The target is a bacterial acyl-coenzyme A thioesterase, THEM4.

Target sequence: MKRGVKAAQKVSRMCLVCGVENPAGLKGRFFELEGGELAGVFQTGQQHQGYPGRLHGGLVSAILDETIGRAINLAHSDAWGVTVEFTVKFRKPVPLDREIRAIGRITRDSSRIFEGTGEIVLEDGSIAANAHGKYLKLPIDAVATTEFSQTEWFADELPLPAELDLGGEA

Starting minibinder sequence: GIVEVEVTAKIERDEDNGGAYIFTFEAILTDEDGNEITITEKETSPEFDPDEYFFDFFFFFEIANYYLN

All structures and binding effects described here were computed, and none has been tested by experiment.

The first mutant, p.Val7Ala, was predicted to improve binding. In the binder's first strand, alanine kept the backbone hydrogen bond to target Val88 but gave up valine's contact with target Phe90. Binder Val5 and Asn65 now reached that ring, although Asn65 no longer lay against target Arg54. The smaller side chain may have let its neighbors settle around Phe90. This mutant became the parent sequence.

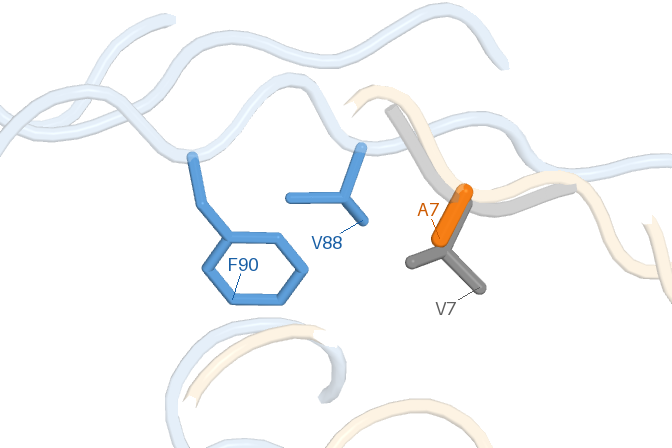
Binder p.Val7Ala near target Val88 and Phe90, with the old side chain gray, the new one orange and target residues blue. Dashes in these pictures mark polar contacts in a single prediction; the text follows the consensus of the predictions, so the two can differ.

With p.Lys10Glu, the design ranked lower. Either side chain rested against target Glu85, but glutamate brought like charges together, and repulsion was the likely cost. Lys10 stayed.

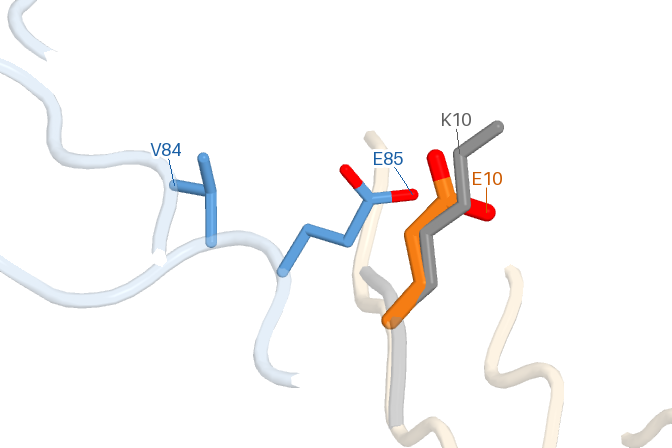
Binder p.Lys10Glu with target Val84 and Glu85.

The mutant p.Glu6Gly/p.Thr8Leu/p.Glu62Arg came out far behind in the prediction and could not be placed reliably on the target. In the parent sequence, strand residue Glu6 formed a salt bridge with target Lys89, Thr8 hydrogen-bonded to target Thr87, and helix residue Glu62 bonded to the backbone of target Tyr51 and Gly57. All of these side chains changed together, so none could be singled out.

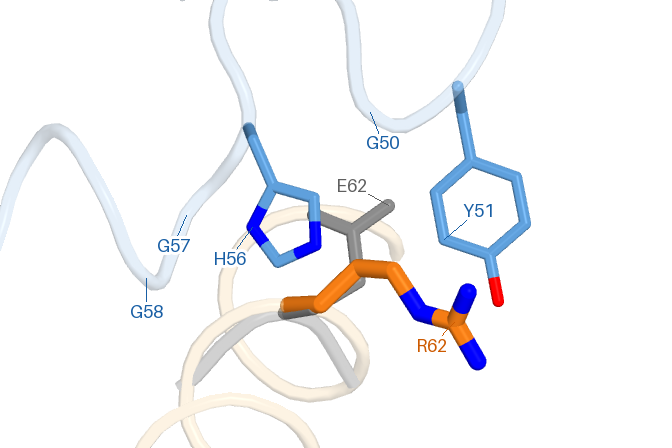
Binder p.Glu62Arg with target Gly50, Tyr51 and His56 to Gly58.

For p.Phe57Arg/p.Asn65Tyr/p.Asn69Gln, the predicted effect was positive. In the binder helix, Arg57 exchanged phenylalanine's contacts with target Ser61 and Phe86 for a salt bridge to target Asp65. Binder Tyr65 lost asparagine's hydrogen bond to the target Leu55 backbone but reached the backbone of Lys92 and Val94, while its ring lay against target Arg54, Gly57, Val60 and Phe90. Binder residue 69 only grazed the target in either form. Elsewhere, binder Phe48 met target Val82, and binder Ala64 left Phe90. The salt bridge and the tyrosine were both plausible contributors, and all three substitutions were carried forward.

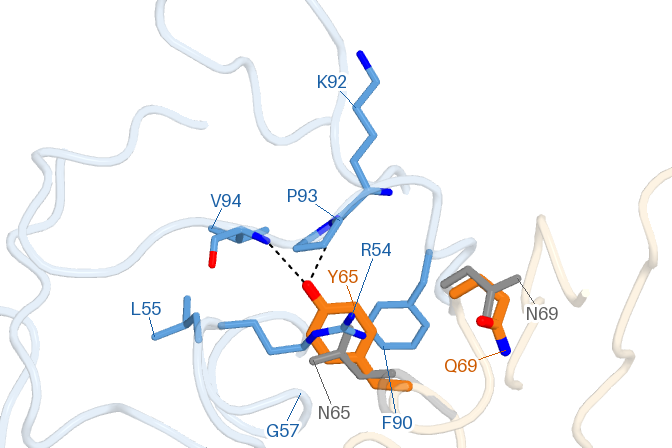
Binder p.Asn65Tyr/p.Asn69Gln with target residues including Arg54, Phe90, Lys92 and Val94.

The reversion p.Ala7Val was predicted to impair binding. Valine regained its contact with target Phe90, but binder Tyr65 lost its hydrogen bond to target Lys92, and binder Glu62 drew away from target Gly50. Extra bulk on the strand may have nudged the helix. Alanine, now favored in both backgrounds, was retained.

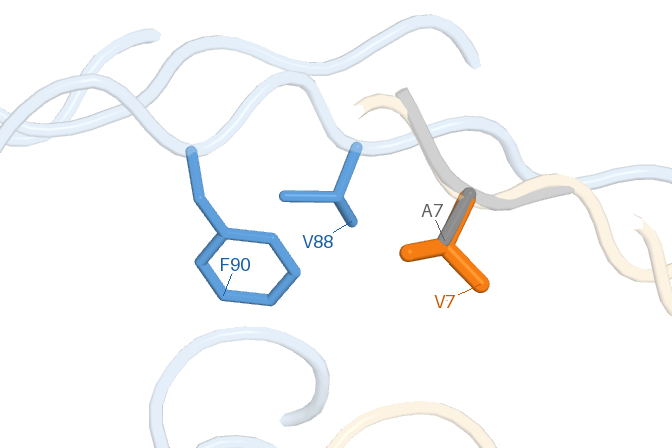
Binder p.Ala7Val with target Val88 and Phe90.

The mutant p.Tyr65Ile ranked much lower. Isoleucine touched target Tyr51, Gly57 and Phe90, but the hydrogen bonds to target Arg54, Lys92 and Val94 disappeared. A short, branched hydrocarbon apparently could not replace a ring that spanned the site and carried a hydroxyl at its tip. Tyr65 was kept.

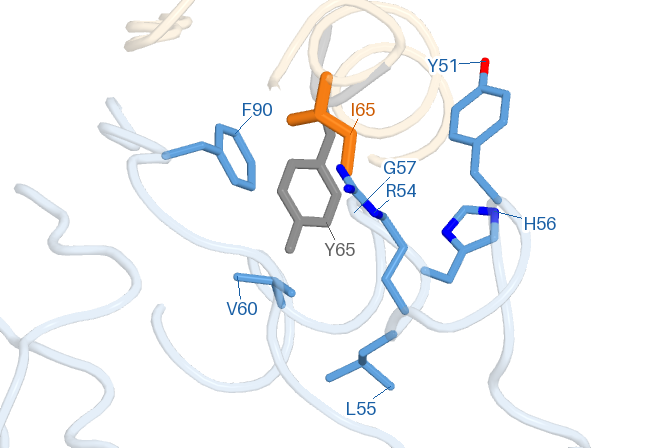
Binder p.Tyr65Ile with target residues including Tyr51, Arg54, Gly57, Val60 and Phe90.

A strongly negative effect was predicted for p.Leu68Asn. In the loop after the binder helix, leucine had nestled against target Phe90, Arg91 and Lys92, with its backbone bonded to target Arg54. Asparagine engaged only Phe90, and binder Glu6 also lost its salt bridge to target Lys89. A new hydrogen bond to the Phe90 backbone seemed poor compensation for the lost nonpolar surface, and Leu68 remained.

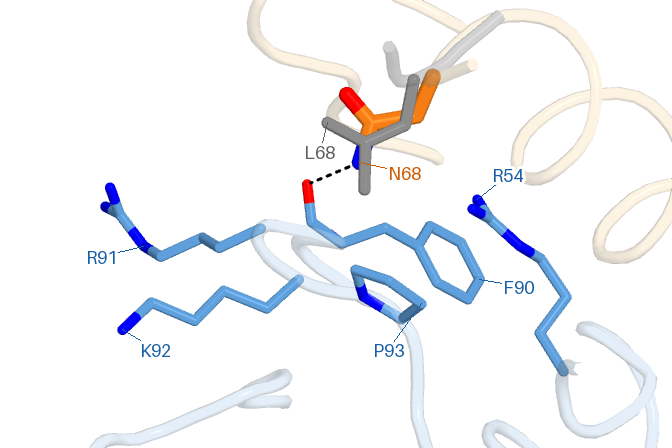
Binder p.Leu68Asn with target Arg54 and Phe90 to Pro93.

The mutant p.Val5Leu/p.Ala7Tyr/p.Glu62Asp was predicted to bind far worse, and its position on the target was uncertain. It enlarged strand residues that had paired with target Phe90 and Val88, while shortening the helix carboxylate that had reached target Tyr51 and Gly57. Crowding and lost reach were both possible, but could not be separated. The parent sequence stood.

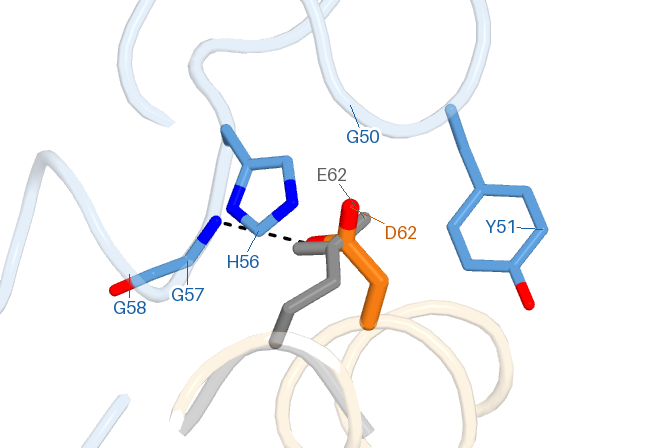
Binder p.Glu62Asp with target Gly50, Tyr51 and His56 to Gly58.

On its own, p.Glu62Phe fell far behind in the prediction, with no dependable bound arrangement. Phenylalanine could not supply glutamate's hydrogen bonds to the backbone of target Tyr51 and Gly57, and its ring may have been too bulky beside target Gly50 and His56. It was discarded.

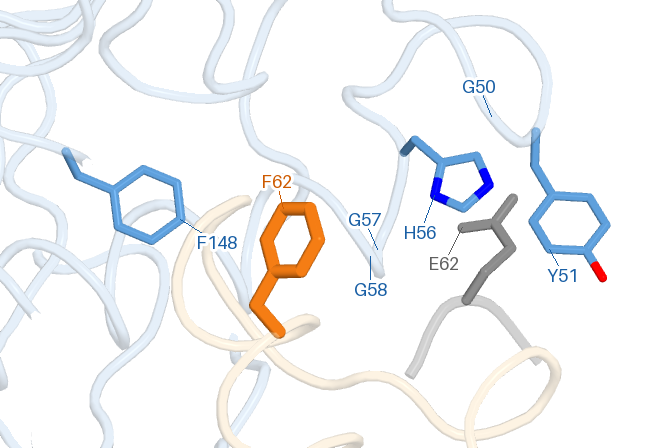
Binder p.Glu62Phe laid onto the parent's pose, with target residues including Tyr51, His56, Gly57 and Phe148.

The mutant p.Tyr66Glu was predicted to bind better. Both residues at this helix position lay against target Tyr51, so the contacts did not explain the gain, though an aromatic ring appeared unnecessary there. Glu66 entered the parent sequence.

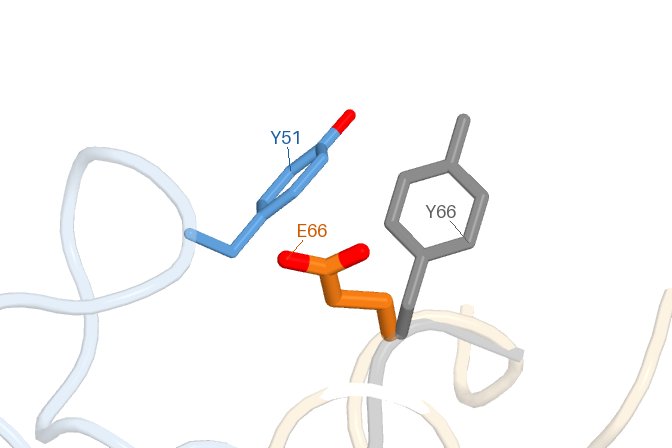
Binder p.Tyr66Glu with target Tyr51.

The combination p.Ala9Pro/p.Arg57Phe/p.Glu62Asp ranked far lower. Proline, which has no backbone NH, lost the strand's hydrogen bonding to target Phe86. Nearby, binder Ile11 detached from target Val84, and binder Phe61 left Phe86. Binder Phe57 gave up the salt bridge to target Asp65, while binder Asp62 still bonded to target Gly57 but no longer to Tyr51. Any of these losses could have mattered, and a new contact between binder Tyr65 and target Pro93 did not offset them. The mutant was dropped.

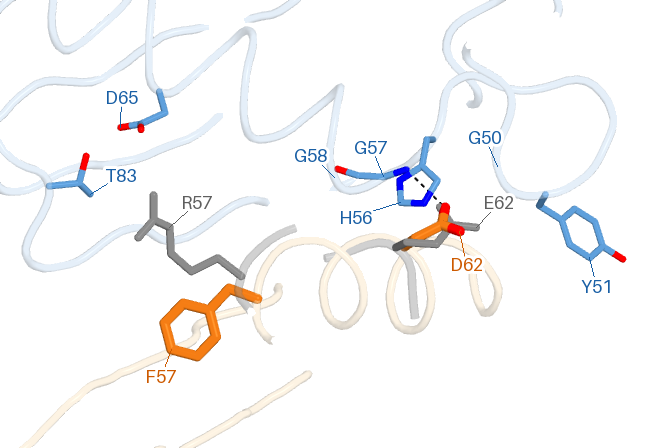
Binder p.Arg57Phe/p.Glu62Asp with target residues including Tyr51, Gly57, Asp65 and Thr83.

With p.Ile11Leu, predicted binding was essentially unchanged. Leucine preserved the backbone hydrogen bond to target Val84 but not isoleucine's side-chain contact with it, suggesting that this contact mattered little. Ile11 was left in place.

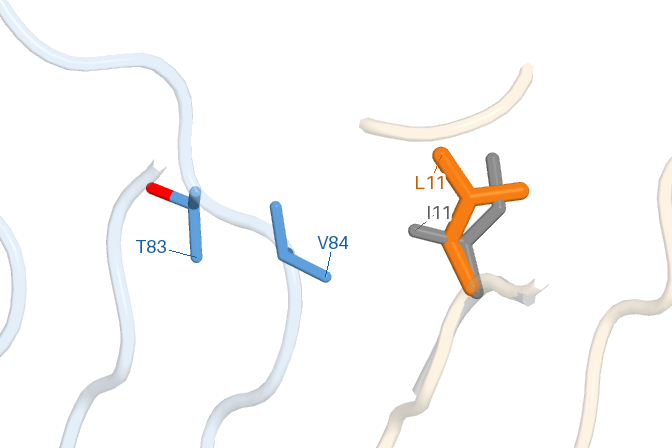
Binder p.Ile11Leu with target Thr83 and Val84.

The predicted effect of p.Glu4Pro/p.Ala7Val/p.Glu62Asp was severely negative, and no reliable complex emerged. Proline removed the strand carboxylate that had formed a salt bridge with target Arg91, valine restored bulk already disfavored by itself, and aspartate shortened the side chain facing target Tyr51. Their individual shares remained unknown, and none was adopted.

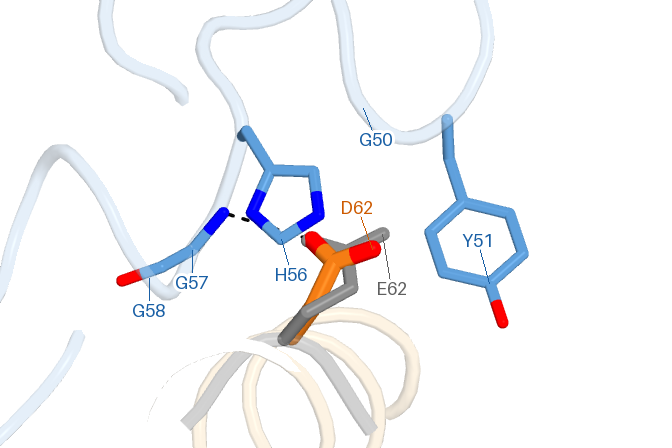
Binder p.Glu62Asp with target Gly50, Tyr51 and His56 to Gly58.

The mutant p.Phe48Glu was predicted to impair binding greatly. In this background, neither residue at this binder loop position touched the target consistently, so the contacts offered no explanation. Phenylalanine may have supported the binder's own fold, and it was retained.

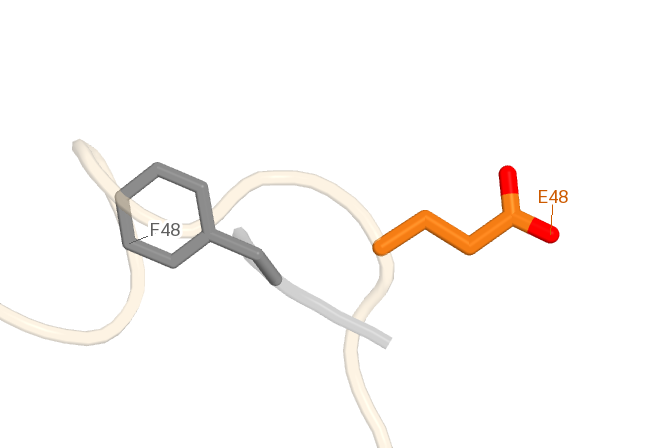
Binder p.Phe48Glu, with the parent laid onto the new pose and no target residue near enough to be drawn.

For p.Ala9Glu/p.Phe58Leu/p.Phe61Leu, the ranking was much lower. Binder Glu9 kept its backbone bond to target Phe86 and added side-chain contact with it, and binder Arg57 gained a hydrogen bond to target Ser61. However, binder Leu58 lost target Leu59, and binder Ile11 no longer leaned on target Val84. Binder Leu61 touched only target Gly58, whereas phenylalanine had covered Ser61, Phe86, Val88 and Phe90. Underfilling this largely hydrophobic patch was a plausible cause, although no substitution was tested alone. The parent sequence was kept.

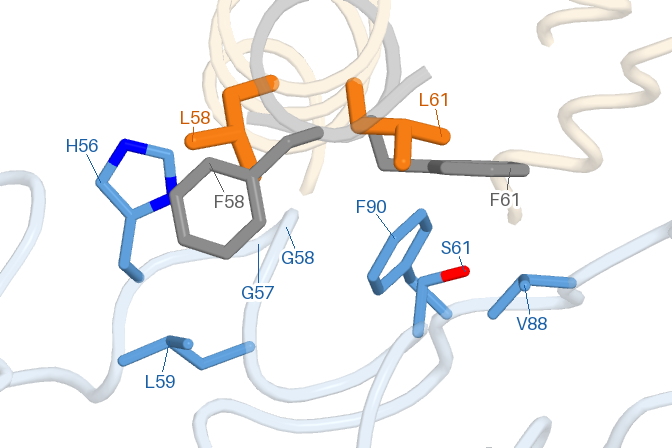
Binder p.Phe58Leu/p.Phe61Leu with target His56 to Leu59, Ser61, Val88 and Phe90.

The mutant p.Glu62Leu came out behind in the prediction. Leucine maintained the contacts with target Gly50 and His56 but made no hydrogen bonds to the Tyr51 and Gly57 backbone. Filling the space was apparently not enough without the carboxylate, and Glu62 stayed.

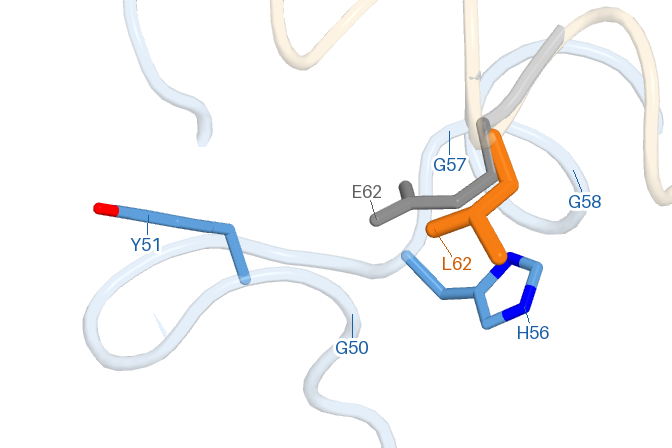
Binder p.Glu62Leu with target Gly50, Tyr51 and His56 to Gly58.

The best design overall was p.Val7Ala/p.Phe57Arg/p.Asn65Tyr/p.Tyr66Glu/p.Asn69Gln. It was predicted to bind far better than the starting minibinder, and its interface was modeled with confidence.

Final sequence: GIVEVEATAKIERDEDNGGAYIFTFEAILTDEDGNEITITEKETSPEFDPDEYFFDRFFFFEIAYEYLQ

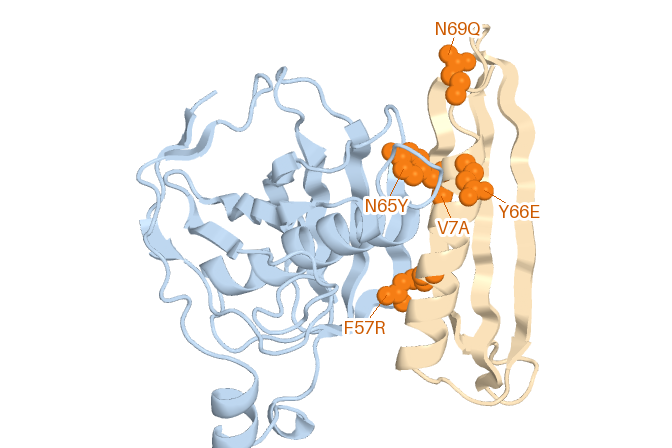
The final complex, with the target pale blue, the binder pale orange and side chains that differ from the start as orange spheres.

The predictions favored a binder strand whose residues 5, 7, 9 and 11 paired through the backbone with target Phe90, Val88, Phe86 and Val84. Position 7 did best with small alanine, while position 11 accepted isoleucine or leucine. On the other face of the strand, binder Glu4, Glu6, Thr8 and Lys10 complemented target Arg91, Lys89, Thr87 and Glu85.

In and just beyond the binder helix, the clearest predicted preferences were glutamate at 62 for the target Tyr51 and Gly57 backbone, tyrosine at 65 to reach across target Phe90 to Lys92 and Val94, and leucine at 68 against target Phe90 to Lys92. Glutamate outranked tyrosine at 66. Phenylalanines at 58 and 61, and arginine at 57 opposite target Asp65, were supported only by combined substitutions. The predictions argued against added bulk at binder position 7, an acid at 10 or 48, a nonpolar residue at 62, isoleucine at 65 and asparagine at 68. Less certainly, they also disfavored proline in the pairing strand and aspartate at 62.